Mutations in an antibody Fv modelled against a Burkholderiales addiction module antidote protein

Target, the addiction module antidote protein from Burkholderiales (possibly a single domain of it; its residues carry no prefix): MAELYRDDPALALDVINDVIAGGDQGELLTVLRQLTQAFGGVQAVAGQAGLNPTQLYRTLSAQGNPALSSLTSILKAMGLRLAVRPI

Starting Fv (heavy chain H: and light chain L:, each numbered sequentially): VH: QVQLQQSGAELAKPGASVNLSCKASGYTFARYRNHWVKQRPGQGLEWIGYIYPVIDRISYNQQFKDKATLTADKSSSTAYMQLSRLTYEDSSVYYCARIPGFYSTSKYYSNVWGTGTTVTVSS VL: DVLMTQIPLSLPVSLGDQASISCRSSQNIDDDDGRHSLEWYLQKPGQSPKLLIYKISNRYSGVPDRFSGSGSGTDFTLKISRVEAEDLGVYYCFQRDYHHSTFGSGTKLEIK

The predicted pose of the binder on its target:
Amino acid sequence: MAELYRDDPALALDVINDVIAGGDQGELLTVLRQLTQAFGGVQAVAGQAGLNPTQLYRTLSAQGNPALSSLTSILKAMGLRLAVRPI
Amino acid sequence: QVQLQQSGAELAKPGASVNLSCKASGYTFARYRNHWVKQRPGQGLEWIGYIYPVIDRISYNQQFKDKATLTADKSSSTAYMQLSRLTYEDSSVYYCARIPGFYSTSKYYSNVWGTGTTVTVSS
Amino acid sequence: DVLMTQIPLSLPVSLGDQASISCRSSQNIDDDDGRHSLEWYLQKPGQSPKLLIYKISNRYSGVPDRFSGSGSGTDFTLKISRVEAEDLGVYYCFQRDYHHSTFGSGTKLEIK
């Protein structure tokens, strides 16, 4: 899975936006876990997001419920930001 | 080369179910959305839905949500559509298609269609 | 869901004519941040649809430059500068987004 995202940087945008548009939180957490591998693994992403690795694992677990600040920090570590658009 | 092979023609009675398959080759199946499209004889195209295997996401046209069930088998690179509770109005050609994502570069921008599967519902 | 209204339903032409086909969406789909794609397809008898134009105005690989797409907001147009015999068939506009996708009703391009 991580290899797919590394081979096609646009795939991450497509997947995240698809899941936000019609998926649920569990699907979003799954996507973020996949992207963590593509962006250098849990250590690198946690460092960039200002989280320790254990905290990142919990945030992205099936039982996770990320605070908005955690989500935005993780996206920023991946070079991404949230944007709001009209429907 | 990128190809979508669709299963053969189906003849079914009203009330039955049929299963259609769409086998992908020449690309990484999980990477792309697989769309299904209906065309009744002499009629236009109707979008049924897609399955996005990389995240196991399915999106349906509301009109087909109780008619069609989309699945995928990543190990065989095959998308499936089950049509249930068939009526005469389900007699159509059904296409599968690989349609690119919204951020795809020209390298990954490839639009590929199967040749269609004819389903005939008759008594 | 977005409705796509396609005009005309039938377009009789002579070879060499310019042809123009319109498509109107019920909602604004001119979103250049990648949430939508407005596409044009040609379907010849007995064949699967073939992509001509994606994201309003980009010609798909191998599509002749006599095909051009334009439009914004809710109004979109496909033009064929000089119709050739191989261009005959049914043209569909198609809008995609992450939730729902919709084909127009089709325009049959046929000889007068």
């Amino acid at each position: 899975m991580a290899e797919l995202y590394r081979d096609d940087p646009a795939l991450a945008l497509d997947v995240i936006n698809d899941v936000i548009a019609g998926g649920d939180q569990g699907e979003l957490l799954t996507v973020l876990r996949q992207l963590t591998q593509a962006f250098g693994g849990v250590q690198a992403v946690a460092g960039q997001a200002g989280l320790n690795p254990t905290q990142l694992y919990r945030t992205l677990s099936a039982q996770g419920n990320p605070a908005l600040s955690s989500l935005t920090s993780i996206l920023k570590a991946m070079g991404l930001r949230l944007a709001v658009r009209p429907i | 080369q990128v190809q979508l092979q669709q299963s053969g023609a189906e003849l079914a009675k009203p009330g039955a179910s049929v299963n259609l398959s769409c086998k992908a080759s020449g690309y990484t199946f999980a990477r792309y959305r697989n769309h299904w499209v209906k065309q009744r004889p002499g009629q236009g195209l109707e979008w049924i839905g897609y399955i996005y295997p990389v995240i196991d996401r399915i999106s349906y046209n509301q009109q087909f949500k109780d008619k069609a069930t989309l699945t995928a088998d990543k190990s065989s690179s095959t998308a499936y559509m089950q049509l249930s509770r068939l009526t005469y109005e389900d007699s159509s050609v059904y296409y599968c298609a690989r349609i690119p994502g919204f951020y795809s570069t020209s390298k990954y921008y490839s639009n590929v269609w199967g040749t269609g599967t004819t389903v005939t519902v008759s008594s | 869901d977005v409705l796509m209204t396609q005009i005309p339903l039938s377009l009789p032409v002579s070879l060499g004519d310019q042809a123009s086909i319109s498509c109107r969406s019920s909602q604004n789909i001119d979103d250049d941040d990648g949430r939508h794609s407005l596409e044009w397809y040609l379907q010849k008898p007995g064949q699967s649809p073939k992509l001509l134009i994606y994201k309003i105005s980009n010609r798909y690989s191998g599509v002749p430059d006599r095909f051009s797409g334009s439009g914004s907001g809710t109004d979109f147009t496909l033009k064929i500068s000089r119709v050739e015999a191989e261009d005959l068939g049914v043209y569909y506009c198609f809008q995609r987004d992450y939730h729902h996708s919709t084909f127009g009703s089709g325009t049959k391009l046929e000889i007068k």

All structures and outcomes below were computed predictions, not laboratory measurements.

Variant 1. L:D32F replaced a CDR-L1 aspartate that had no steady contact with the target. It ranked about the same as the reference, meaning the best design so far, here the starting Fv. The phenylalanine only grazed R85, apparently adding too little to matter, and was not kept.

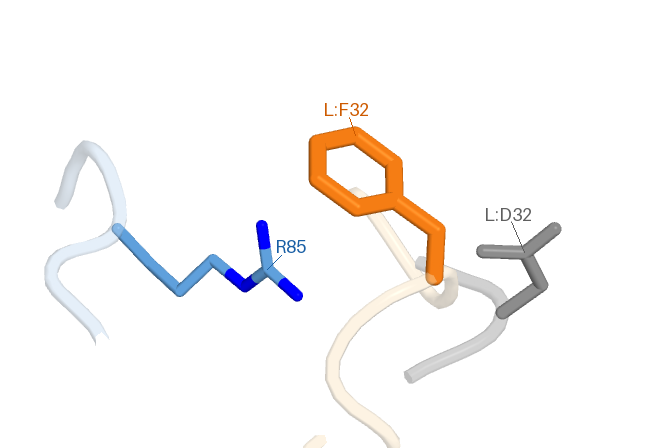
L:D32F near target R85, with the old side chain in gray, the new one in orange and target residues in blue. In every panel, a dashed line is a polar contact in that particular model; a bond that most other predictions lack is treated as absent in the text.

Variant 2. H:Y108A removed an aromatic ring from CDR-H3, at a position that did not consistently reach the target. The mutation was predicted to be tolerated, and the reference stood. Alanine made no lasting contact either, suggesting that this side chain contributed little to the interface.

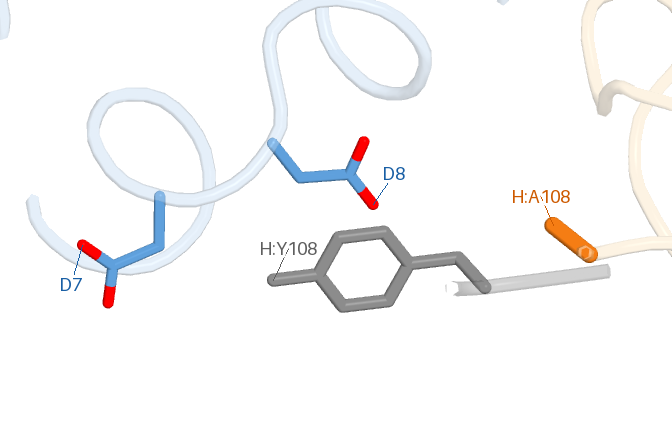
H:Y108A, shown with target D7 and D8.

Variant 3. L:D33E was combined with L:Y98K. In CDR-L1, L:D33 had rested against R85, while L:Y98 in CDR-L3 had hydrogen-bonded to D14 and packed against N17, D18 and A21. The ranking was essentially unchanged, and neither mutation was kept. The longer glutamate formed a salt bridge with R85, but the lysine retained only the packing on D18. The H:R33 salt bridge to D14 and some heavy-chain packing also disappeared. Gains and losses may have cancelled.

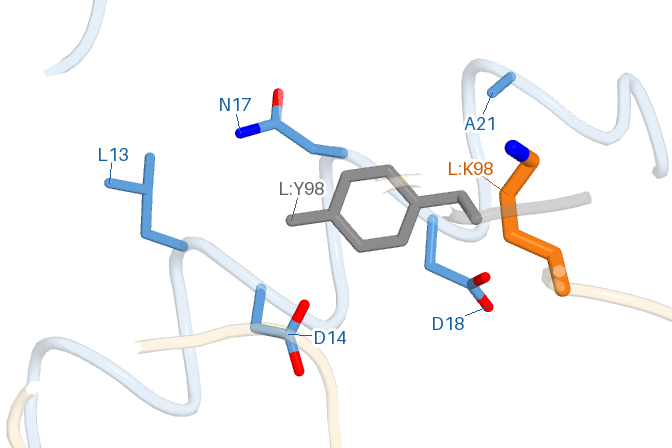
L:Y98K beside target L13, D14, N17, D18 and A21.

Variant 4. H:F102R put a positive charge in CDR-H3, where the phenylalanine had hydrogen-bonded to D14 through its backbone. This variant ranked better and became the reference. The contacts did not explain the gain: arginine merely brushed D14, the H:R33 salt bridge to D14 was lost, and H:Y103 gave up its contacts with L13 and N17. One possibility was that extra positive charge suited the acidic helix bearing D14 and D18 even without a direct ion pair.

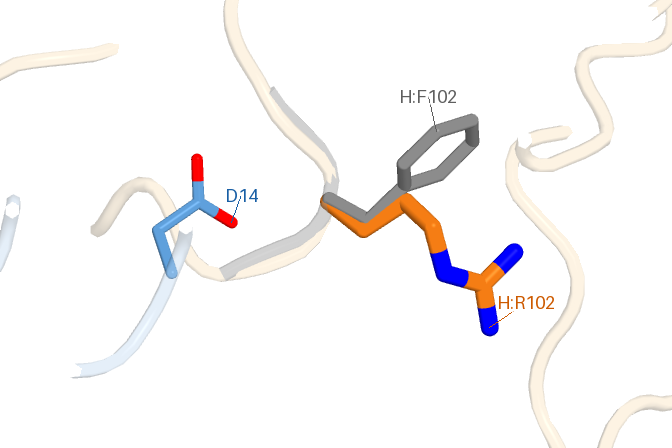
H:F102R near target D14, with the old binder laid onto the new pose.

Variant 5. H:R57D reversed a charge in CDR-H2 and was paired with L:D33E. In the reference, H:R57 formed salt bridges with D18 and E27, and L:D33 packed against R85 and formed a salt bridge with it. The variant ranked far worse and was discarded. No reliable pose was obtained. An aspartate facing target carboxylates would be expected to repel them, and L:D33E had appeared without harm in variant 3, so H:R57D was the likelier cause, although it was not tested alone.

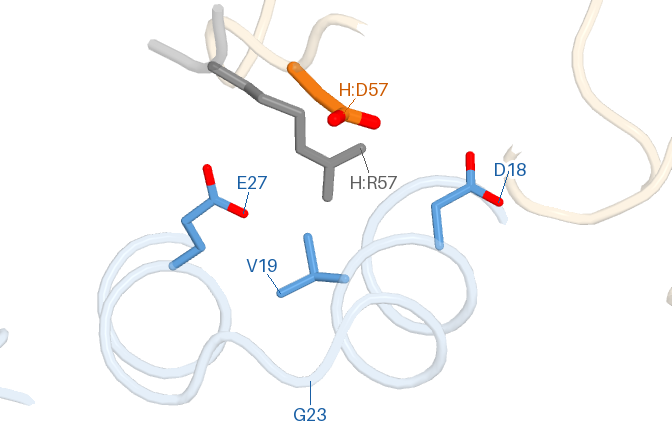
H:R57D among target D18, V19, G23 and E27.

Variant 6. L:D33Y exchanged the acidic partner of R85 for an aromatic residue. Predicted binding was about as tight as before, so the reference was retained. Tyrosine lay against R85 and P86, and this broader packing may have made up for the missing salt bridge.

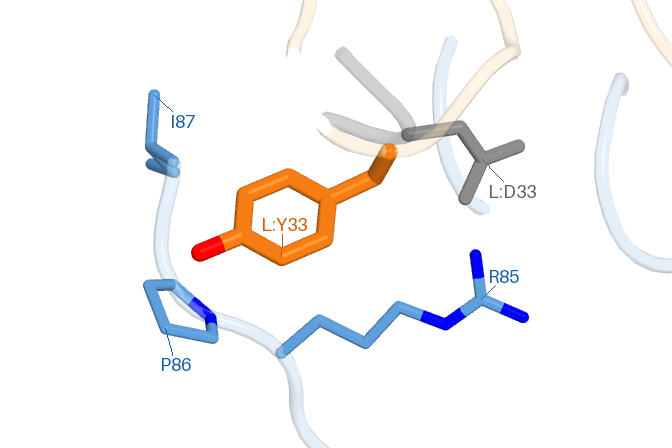
L:D33Y beside target R85, P86 and I87.

Variant 7. H:I55M altered a CDR-H2 isoleucine that lightly touched Y5, V15, V19, E27, V31 and Q34. The mutation was predicted to be severely damaging and was dropped. The complex could no longer be modelled with confidence, leaving no new contacts to inspect. The compact, branched isoleucine may have fitted this largely nonpolar patch in a way that the longer, more flexible methionine could not.

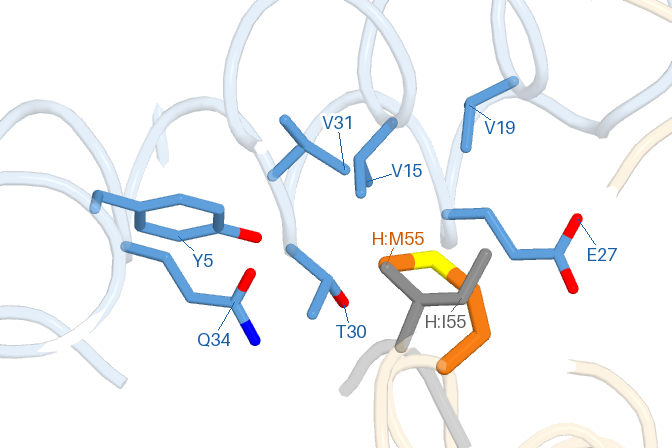
H:I55M surrounded by target Y5, V15, V19, E27, T30, V31 and Q34.

Variant 8. H:G101D added an acidic side chain to a CDR-H3 glycine that had only skimmed D14. It ranked level with the reference and was not carried forward. The aspartate made no steady target contact, which may be why its charge was tolerated near an acidic surface.

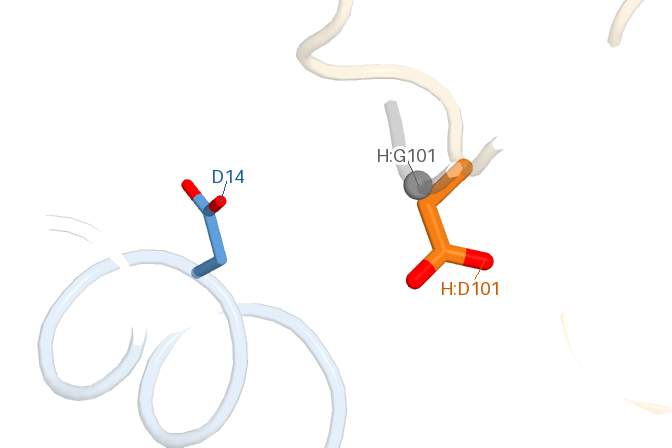
H:G101D near target D14.

Variant 9. L:D33I placed a branched hydrophobic residue where aspartate had packed and paired with R85. The prediction was neutral, and the aspartate stayed. Isoleucine kept the packing without the salt bridge. Together with variant 6, this suggested that the charge at this position was dispensable.

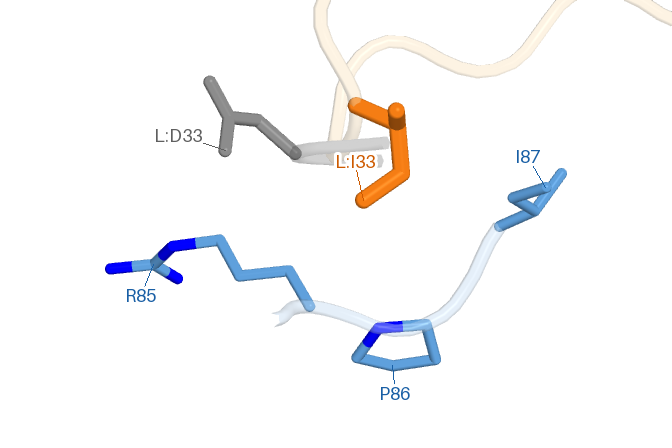
L:D33I beside target R85, P86 and I87.

Variant 10. H:Y52W in CDR-H2 was combined with L:D32F. The tyrosine had made only glancing contact with L11, D14, V15 and D18, and the aspartate with P86. The pair was predicted to bind more tightly, and both mutations joined H:F102R in the new reference. Tryptophan packed against V15 and D18, and L:F32 formed a backbone-to-backbone hydrogen bond with I87. H:T105 also gained packing and a backbone hydrogen bond with D14. The larger indole plausibly covered the helix face better. However, H:Y52W was never tested alone, and L:D32F had been neutral only in an earlier background, so the credit could not be divided.

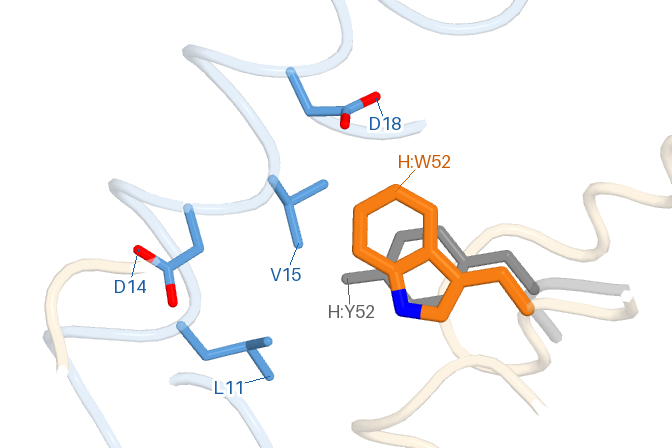
H:Y52W alongside target L11, D14, V15 and D18.

Variant 11. H:Y103R replaced a CDR-H3 tyrosine that lay against N17, D18 and A21. The variant ranked neither better nor worse and was set aside. Arginine still packed on N17 and D18, but formed no salt bridge and lost A21. H:V54 gained contact with Y5, while H:T105 let go of D14. A long side chain could apparently stand in for the ring, but its charge brought no net benefit.

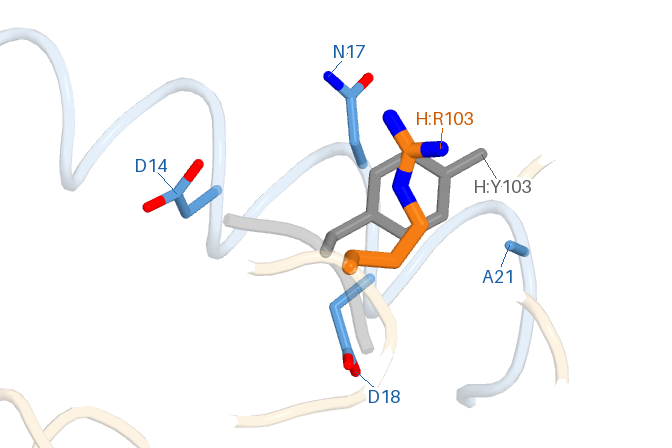
H:Y103R with target D14, N17, D18 and A21.

Variant 12. H:R57N and L:F32M were introduced together, changing the arginine that bridged D18 and E27 and the phenylalanine whose backbone bonded to I87. Predicted binding was much weaker, and both were rejected. The pose shifted, with asparagine only just reaching E27 and methionine making no steady contact. H:R31 lost its salt bridge to D8 and H:Y103 left N17 and D18, despite some new heavy-chain packing elsewhere. As in variant 5, loss of the arginine's charge pairing was the likely cause, though a second mutation again prevented a firm assignment.

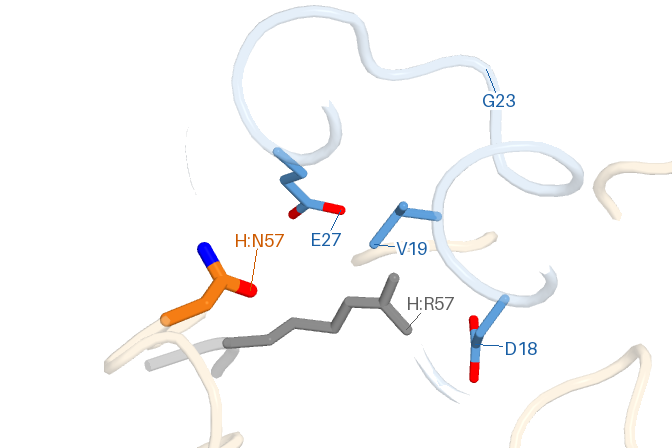
H:R57N among target D18, V19, G23 and E27.

Variant 13. L:H99T shortened a CDR-L3 histidine that hydrogen-bonded to the backbone of G22. It ranked far below the reference and was not adopted. Threonine packed on A21 instead, and the binder settled into a different pose. Contacts were gained at D14 and D18, but the H:V54 backbone bond to Q34 and the packing of H:K74 on M1 and H:Y103 on D18 were lost. Threonine was probably too short to preserve a bond that helped to orient the Fv.

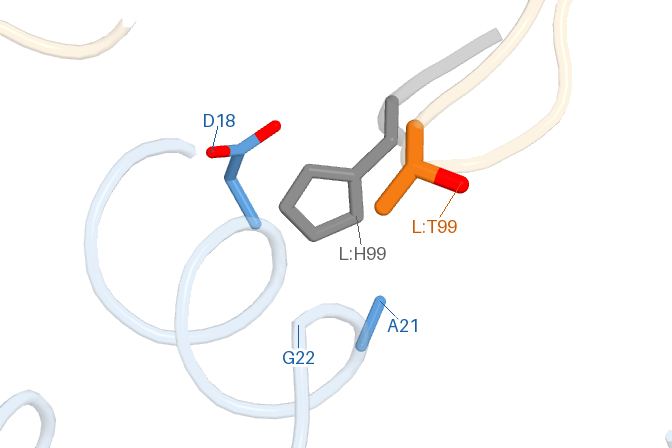
L:H99T near target D18, A21 and G22, with the old binder laid onto the new pose.

Variant 14. H:R31A was paired with L:F32I. The CDR-H1 arginine had formed salt bridges with D8 and D14 and packed on L11, and L:F32 had made the backbone bond to I87. The combination ranked worse, leaving the reference in place. Alanine touched L4 and L11 but could not pair with the aspartates, and isoleucine had no steady target contact. H:T105 also lost its backbone bond to D14. Either mutation could have contributed to the decline.

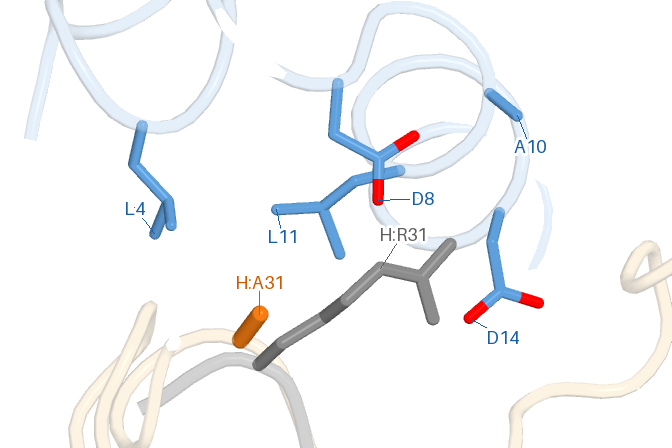
H:R31A, from the double mutant, with target L4, D8, A10, L11 and D14.

Variant 15. H:R31A was made alone, removing the side chain that had linked D8 and D14. This variant was predicted to bind more weakly and was not kept. Alanine again packed on L4 and L11, and H:T105 lost its hold on D14. A new salt bridge from H:R33 to D14, with added packing by H:T28 and H:V54, did not compensate. The mutation was thus enough to lower the ranking without L:F32I, probably through the loss of the arginine's salt bridges.

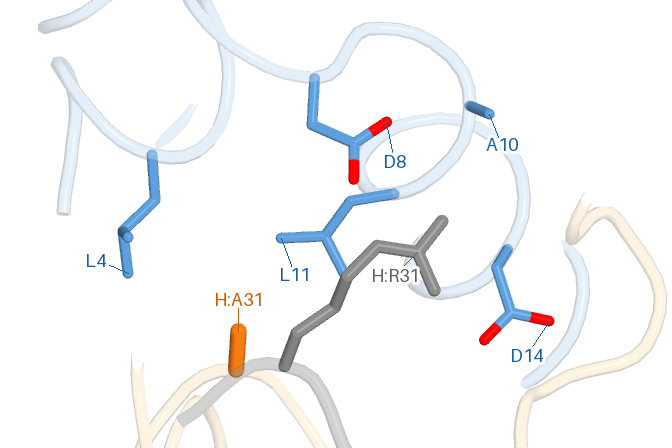
H:R31A, as a single mutation, with target L4, D8, A10, L11 and D14.

Variant 16. H:T28E introduced an acid at a CDR-H1 position in slight contact with L4. The mutation was predicted to be damaging, and threonine was retained. Glutamate touched L4 just as lightly, yet the pose moved. H:R31, H:R33 and H:W52 gained contacts, while H:V54 lost Q34, H:K74 lost M1 and H:Y103 lost D18. The local contacts offered no explanation, although added negative charge may have been unfavorable near this acidic region of the target.

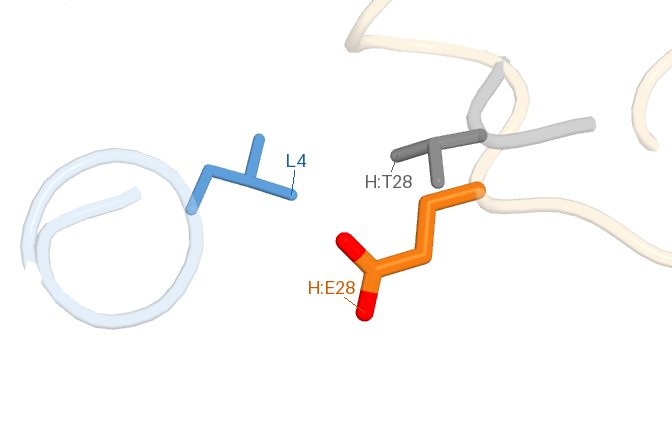
H:T28E near target L4.

Variant 17. H:R31I put a branched hydrophobic residue in place of the arginine that contacted D8, L11 and D14. It ranked worse, and the reference was unchanged. Like alanine, isoleucine packed against L4 and L11, and the H:T105 contacts with D14 disappeared. The larger nonpolar group did not restore the ranking, which suggested that the arginine's charge and reach mattered more than hydrophobic bulk.

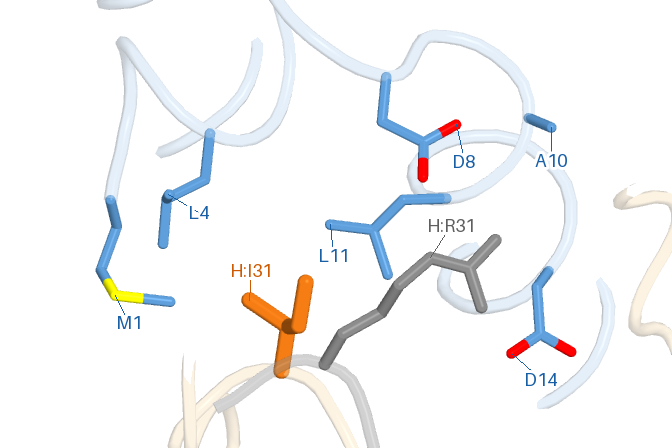
H:R31I with target M1, L4, D8, A10, L11 and D14.

The best design was variant 10, carrying H:F102R, H:Y52W and L:D32F. It ranked far better than the starting Fv, and its interface was predicted with moderate confidence.

Final Fv: VH: QVQLQQSGAELAKPGASVNLSCKASGYTFARYRNHWVKQRPGQGLEWIGYIWPVIDRISYNQQFKDKATLTADKSSSTAYMQLSRLTYEDSSVYYCARIPGRYSTSKYYSNVWGTGTTVTVSS VL: DVLMTQIPLSLPVSLGDQASISCRSSQNIDDFDGRHSLEWYLQKPGQSPKLLIYKISNRYSGVPDRFSGSGSGTDFTLKISRVEAEDLGVYYCFQRDYHHSTFGSGTKLEIK

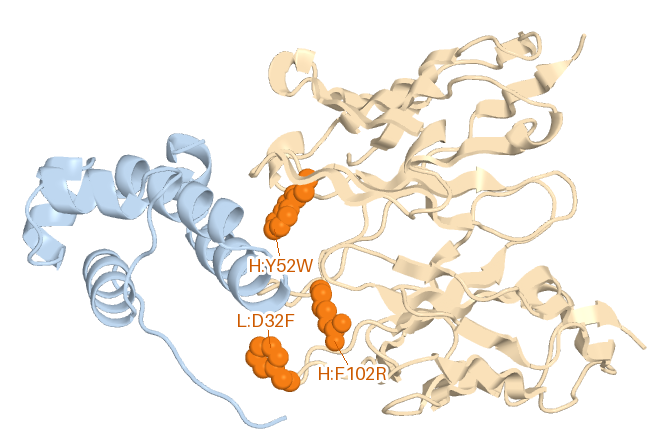
The whole final complex, with the target in pale blue, the binder in pale orange and side chains that differ from the start as orange spheres.

Overall, the predictions favored long, positively charged side chains facing the target's acidic residues. H:R31 paired with D8 and D14, H:R33 with D18, and H:R57 with D18 and E27. Arginine was also preferred to phenylalanine at H:102, though it formed no salt bridge, while arginine at H:103 added nothing.

Around these charges, the favored design placed a large aromatic, H:W52, on V15 and D18, a compact branched residue, H:I55, against E27, and H:Y103 and L:Y98 along the helix near D18 and A21. Hydrogen bonds linked H:T105 to D14, L:H99 to the G22 backbone, and the main chains of H:V54 and L:F32 to Q34 and I87, respectively. L:33 accepted acidic, aromatic or aliphatic residues against R85, and H:101 and H:108 tolerated the substitutions tried.

The predictions argued against nonpolar residues at H:31, methionine at H:55, threonine at L:99 and glutamate at H:28. On the evidence of double mutants only, they also disfavored removing or reversing the charge at H:57.